The target is a bacterial toxin of the RelE/ParE family, from a type II toxin-antitoxin system.

Target sequence: MRIFKNQWIVKFAKKHKINDSELLEAVERADNGLIDADLGGGVIKQRIARQGQGRSGGYRSLILFKQADKAFFVYAFAKNDRENISDKELDVYRKAAAYYLKYTRAELAALKEDGIITEIES

Starting minibinder sequence: EIIIIFFGMLFINQVKVKMLLGGKLSKELRDQLNDLLSRLDSFRAEEKDPDNIEIYDNMISTVKRLLQ

Modelled complex:
């Protein structure tokens, strides 16, 4: 399983102190068949379990996902921020999944070289 | 706002992959890249978060390279 973040997720995770192990855990649950919400077309929504104490503050992320293959974190939000994703926006995520999940090793290397995606070491 | 960054990244990635495969930019793709560039400039100008500003700058630079 190869796991990636886009630039926005990198910044969001830094700002909200979400570490790579918390992102990895969410993908590992999905890879084991525990998908919190399947939005179709290779798009899933997963809860990000927090290791911190005290405050609640779960996050959710949209992930372009193919079991036993690749996952791309592309958007995230706090549970309290009920940001609605329109059907039109969701359709764009589904179209993106069709491309991202089929990228070859060479194409992924090119996207990583430009810093557009960052790989999570697993 | 956040969705604009994602849409921009997605479109830029598709153009880069097409060019990696030896494709040329059609007039329609060039027009779309110029529209994206204009939108990115506008969003960057109003952005306050230094991290998001950096993302916009990287995207703008990449679009300009693709346009020549």
């Amino acid at each position: 399983m190869r796991i990636f973040k886009n630039q926005w997720i990198v910044k969001f995770a830094k700002k909200h102190k979400i570490n790579d192990s918390e992102l990895l855990e969410a993908v590992e649950r999905a890879d084991n068949g525990l998908i919190d919400a399947d939005l179709g077309g290779g798009v899933i929504k997963q809860r990000i379990a927090r290791q911190g104490q005290g405050r609640s503050g779960g996050y959710r992320s949209l992930i372009l996902f193919k079991q036993a293959d690749k996952a791309f974190f592309v958007y995230a939000f706090a549970k309290n921020d009920r940001e609605n994703i329109s059907d039109k926006e969701l359709d764009v995520y589904r179209k993106a999944a069709a491309y991202y999940l089929k990228y070859t090793r060479a194409e992924l290397a090119a996207l990583k070289e430009d810093g557009i995606i960052t790989e999570i070491e697993s | 706002e956040i969705i604009i960054i994602f849409f921009g990244m997605l479109f830029i990635n598709q153009v880069k992959v097409k060019m990696l495969l030896g494709g040329k930019l059609s007039k329609e793709l060039r027009d779309q890249l110029n529209d994206l560039l204009s939108r990115l400039d506008s969003f960057r100008a109003e952005e306050k978060d230094p991290d998001n500003i950096e993302i916009y700058d990287n995207m703008i630079s990449t679009v300009k390279r693709l346009l020549q």

All structures and binding outcomes described here are computed rather than measured.

## Round 1: I2V

For the I2V variant, we'd expect binding on par with that of the starting design, which remains our reference. In binder helix 1, I2 rests against target W8 and Y75. The smaller valine cannot be placed reliably, so its contacts do not explain the tie.

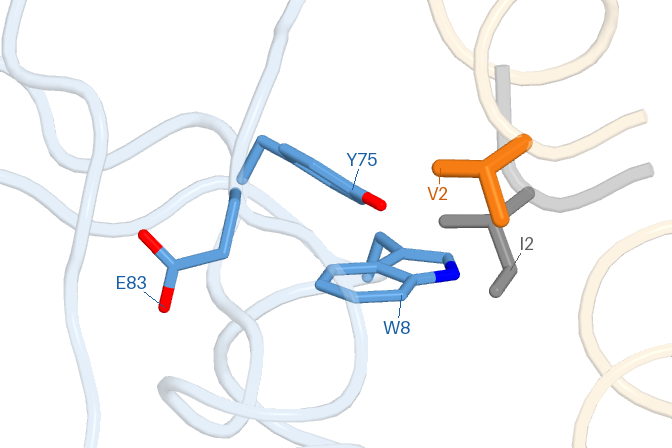
I2V with target W8, Y75 and E83, showing the old side chain in gray, the new one in orange and target residues in blue. Dashes in these pictures mark polar contacts in a single prediction; the discussion ignores those that don't recur across predictions.

## Round 2: N13A

When introduced into this binder, N13A is predicted to improve binding greatly. In helix 1, N13 hydrogen-bonds to target Y100 and contacts L111 and I116. Alanine keeps the contact with L111, which binder K16 now also reaches. A small, helix-favoring residue probably suits this largely hydrophobic patch well enough to outweigh the lost hydrogen bond. This variant becomes the reference.

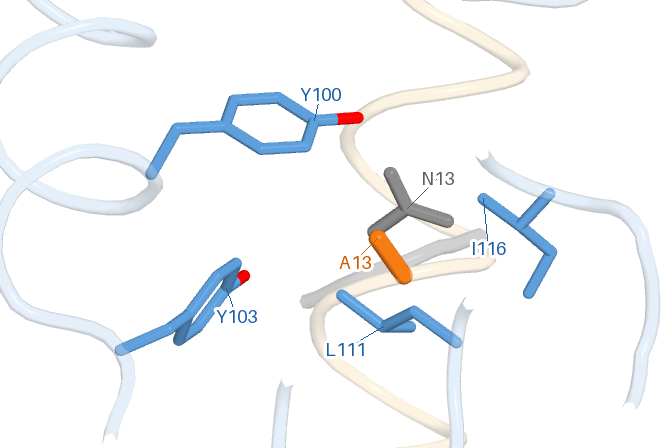
N13A with target Y100, Y103, L111 and I116.

## Round 3: A13M

The likely effect of A13M is that binding gets weaker. Methionine extends beyond target L111 to Y100, Y103 and I116, but these added contacts may reflect crowding rather than a good fit. The reference keeps A13.

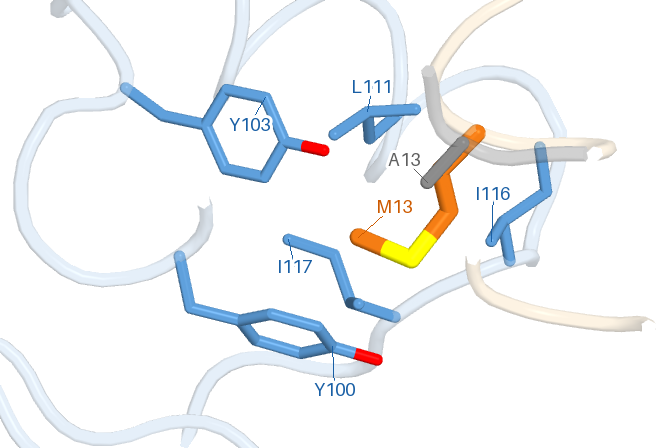
A13M with target Y100, Y103, L111, I116 and I117.

## Round 4: L21N

The L21N mutant should bind more tightly than the reference, according to the prediction. In helix 1, leucine only grazes target E107, whereas asparagine hydrogen-bonds to it. An amide is plausibly a better neighbor for this carboxylate than a hydrocarbon is. Binder M9 also gains contact with target Q7. L21N joins N13A in the reference.

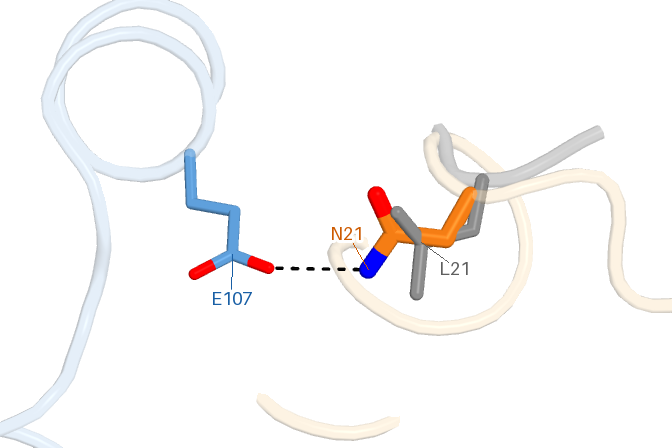
L21N with target E107.

## Round 5: N21K

Applied to this binder, N21K yields predicted binding equivalent to the reference's. A salt bridge replaces the hydrogen bond to target E107, while binder L10 loses contact with target Y99. Either polar partner seems to satisfy the glutamate, and N21 stays.

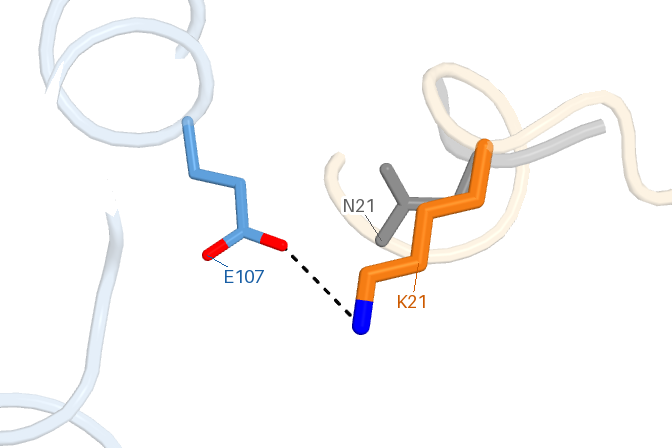
N21K with target E107.

## Round 6: L20S

Against the reference, the computed outcome of L20S is flat for binding. In helix 1, L20 lies against target E107 and A110, while serine only brushes A110. Binder K16 gains contact with target A110, and binder M9 loses target Q7. The leucine's packing appears dispensable, but the reference is unchanged.

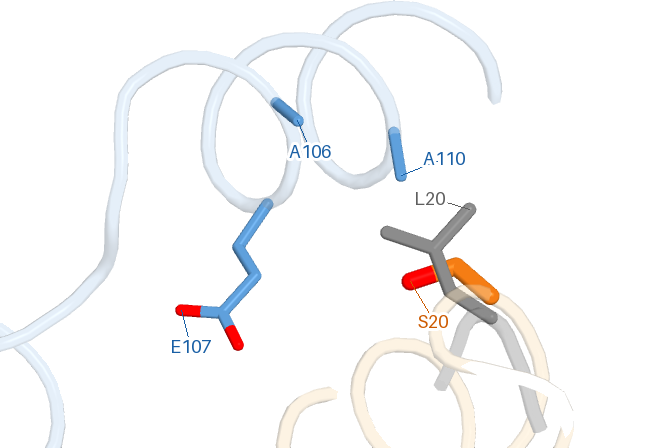
L20S with target A106, E107 and A110.

## Round 7: L20W

For the L20W variant, we'd expect binding similar to the reference's. Tryptophan contacts target A110 but not E107, and binder M9 again loses target Q7. With both small and large residues tolerated, position 20 seems to contribute little. L20 stays.

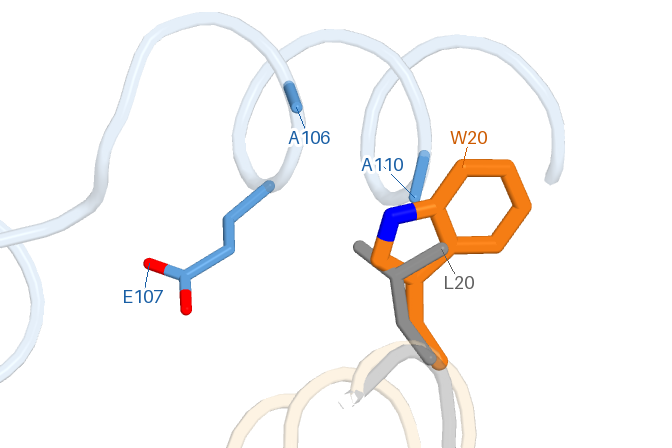
L20W with target A106, E107 and A110.

## Round 8: I55T

Introducing I55T impairs predicted binding. From binder helix 3, I55 sits against target Q7, W8 and K11. Threonine retains only a faint contact with K11, although binder I5 now meets target W8. The smaller, more polar residue probably covers the tryptophan ring and lysine stem less well. The reference keeps I55.

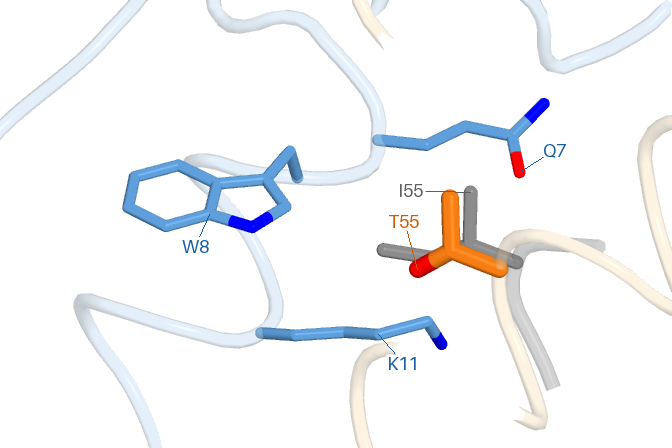
I55T with target Q7, W8 and K11.

## Round 9: I2F

The likely effect of I2F is that binding gets neither stronger nor weaker. Phenylalanine preserves the contacts with target W8 and Y75 and adds Y93, but binder I3 loses that same tyrosine. The gain and loss may cancel, and I2 stays.

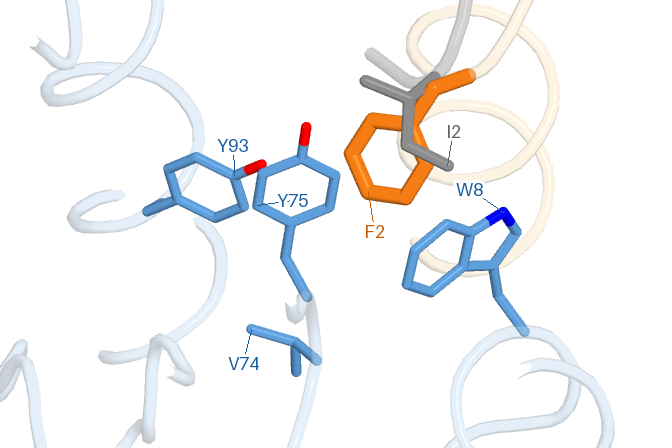
I2F with target W8, V74, Y75 and Y93.

## Round 10: Q14H

The Q14H mutant is expected to bind much as the reference does. In helix 1, Q14 leans on target Y99, while histidine only skims Y99 and Y103. Binder L10 also loses Y99, suggesting that close contact with this ring is not essential. Q14 is retained.

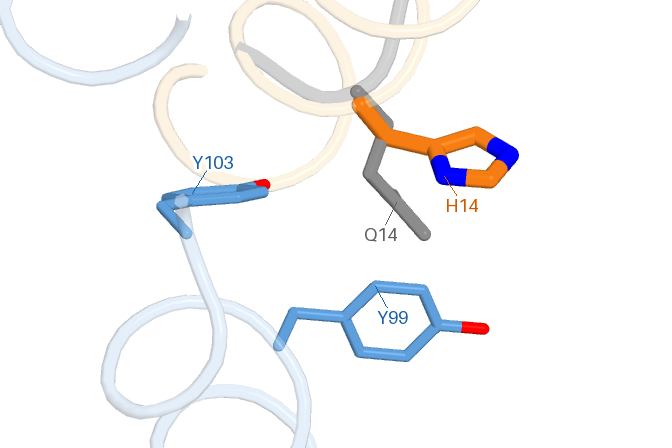
Q14H with target Y99 and Y103.

## Round 11: A13I

Applied to this binder, A13I yields far looser predicted binding. In the current reference, alanine contacts target Y100 and L111, and isoleucine adds Y103 and I116. Elsewhere, binder I3 loses target Y93, and binder L10 and Q14 both lose target Y99. As with methionine, space appears limiting, and a side chain that branches next to the backbone may be especially hard to fit without displacing the helix. A13 stays.

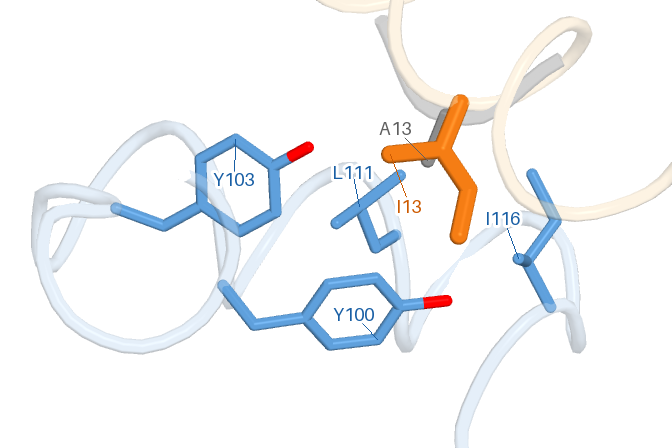
A13I with target Y100, Y103, L111 and I116.

## Round 12: M9Y

Against the reference, the computed outcome of M9Y is negative for binding. In helix 1, M9 contacts target N6 and Q7, and tyrosine trades N6 for I116. Binder I3 and E54 lose their packing against target Y93 and K11, respectively, and binder N58 loses its hydrogen bond to target Q7. The rigid ring may unsettle both contacting helices. The reference keeps M9.

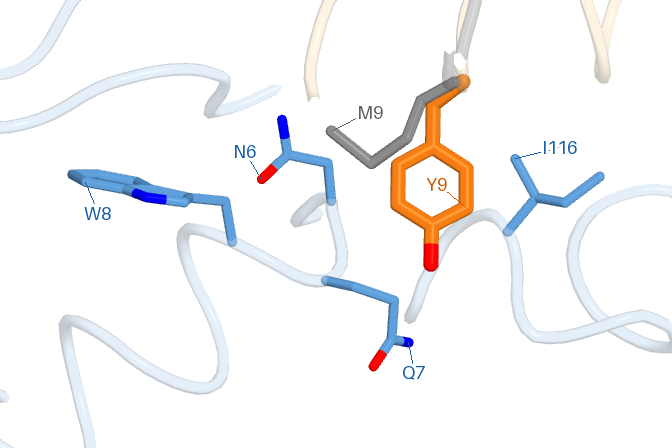
M9Y with target N6, Q7, W8 and I116.

## Round 13: M9Q

For the M9Q variant, we'd expect binding level with the reference's. Glutamine makes only glancing contacts with target N6, Q7 and Y100, but the rest of the interface holds. A flexible, unbranched shape may matter more here than methionine's closer packing. M9 remains.

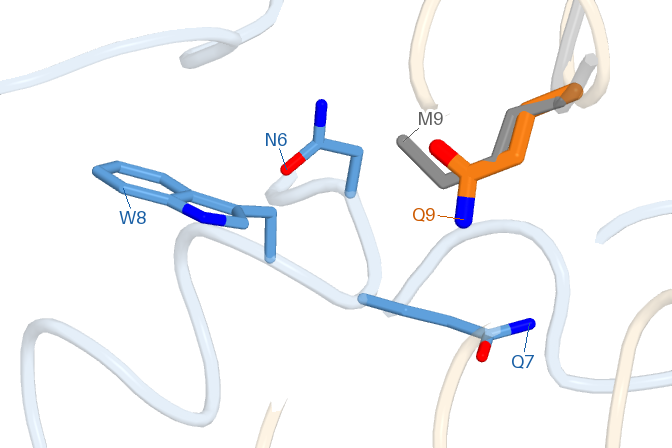
M9Q with target N6, Q7 and W8.

## Round 14: I3F

When introduced into this binder, I3F has essentially no effect on predicted binding. In helix 1, I3 contacts target E89, V92 and Y93. Phenylalanine keeps E89 and V92, while binder L10 loses target Y99. The extra bulk seems to offer nothing, and I3 stays.

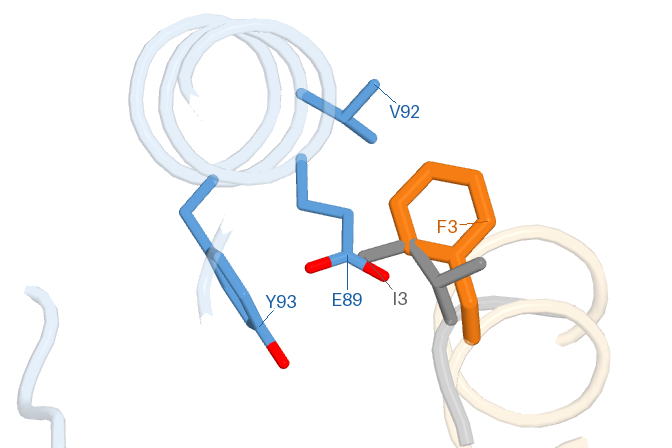
I3F with target E89, V92 and Y93.

## Round 15: F7K

The likely effect of F7K is that binding gets stronger. In helix 1, F7 has no consistent contact with the target, whereas lysine lies against target V92, presumably through its hydrocarbon stem. No salt bridge appears, so the benefit may come from this packing or from replacing an unused hydrophobic ring. The mutation is carried into the reference.

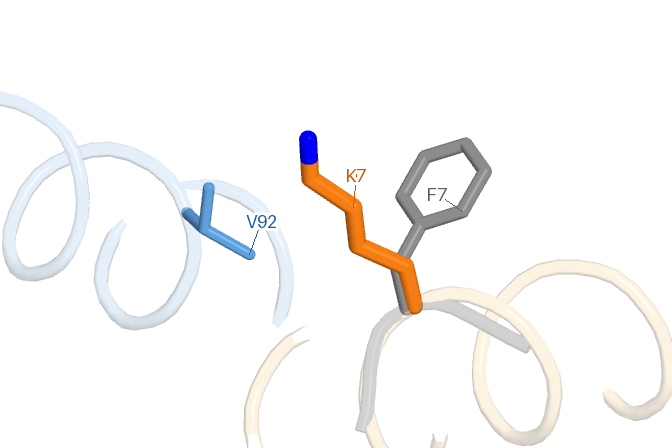
F7K with target V92.

## Round 16: L10M

The L10M mutant is predicted to bind about as well as the reference. In helix 1, L10 nestles against target A96, Y99 and Y100. Methionine gives up Y99 but keeps the others, apparently an adequate hydrophobic substitute. L10 is retained.

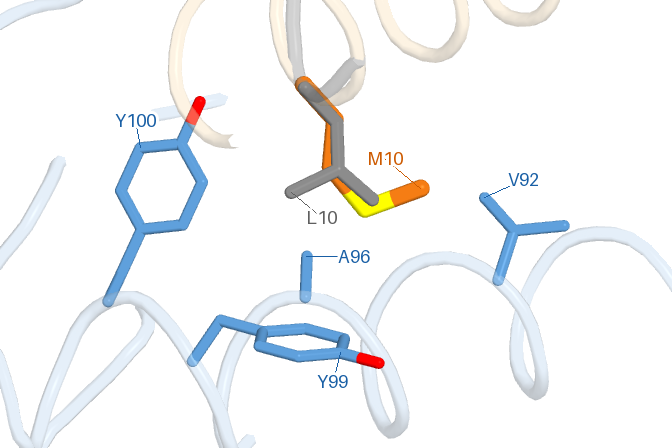
L10M with target V92, A96, Y99 and Y100.

## The resulting design

The best design in the series combines N13A, L21N and F7K. Its interface is confidently modelled, and it is predicted to bind far better than the starting design.

Final sequence: EIIIIFKGMLFIAQVKVKMLNGGKLSKELRDQLNDLLSRLDSFRAEEKDPDNIEIYDNMISTVKRLLQ

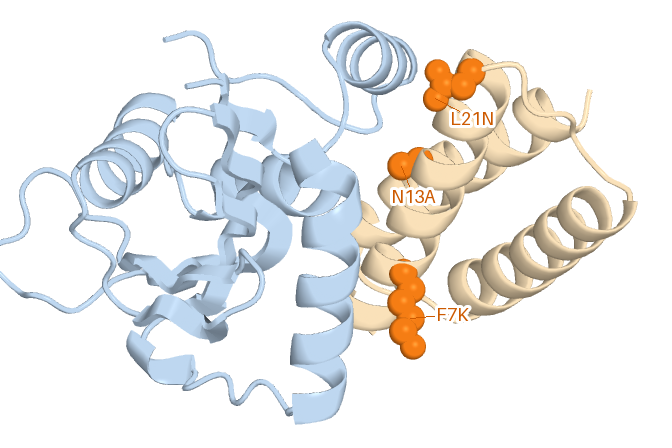
The final complex, with the target in pale blue, the binder in pale orange and the side chains changed by F7K, N13A and L21N as orange spheres.

## What this target wants from a binder

The predictions favor a closely seated helix 1 with a hydrophobic face. Binder I2, I3, F6 and L10 cover a target surface that includes W8, V74, Y75, V92, Y93, A96 and Y100, and binder V17 continues onto target Y103 and L111. Position 13 is the most sensitive of those tested and favors alanine. From helix 3, hydrophobic I55 covers target W8 and K11.

Around this face, the predictions favor lysine over phenylalanine at binder position 7, a flexible chain at 9, and a polar partner for target E107 at 21. Binder K16 and E54 form salt bridges with target D114 and K11, respectively, and binder N58 hydrogen-bonds to target Q7, although these binder positions, like 6 and 17, are untested. Positions 2, 3, 10, 14 and 20 accept the substitutions tried without predicted gain.

The choices to avoid are asparagine or bulky residues at 13, tyrosine at 9 and a small polar residue such as threonine at 55. In these predictions, a side chain that fits the available space serves better than one that simply touches more of the target.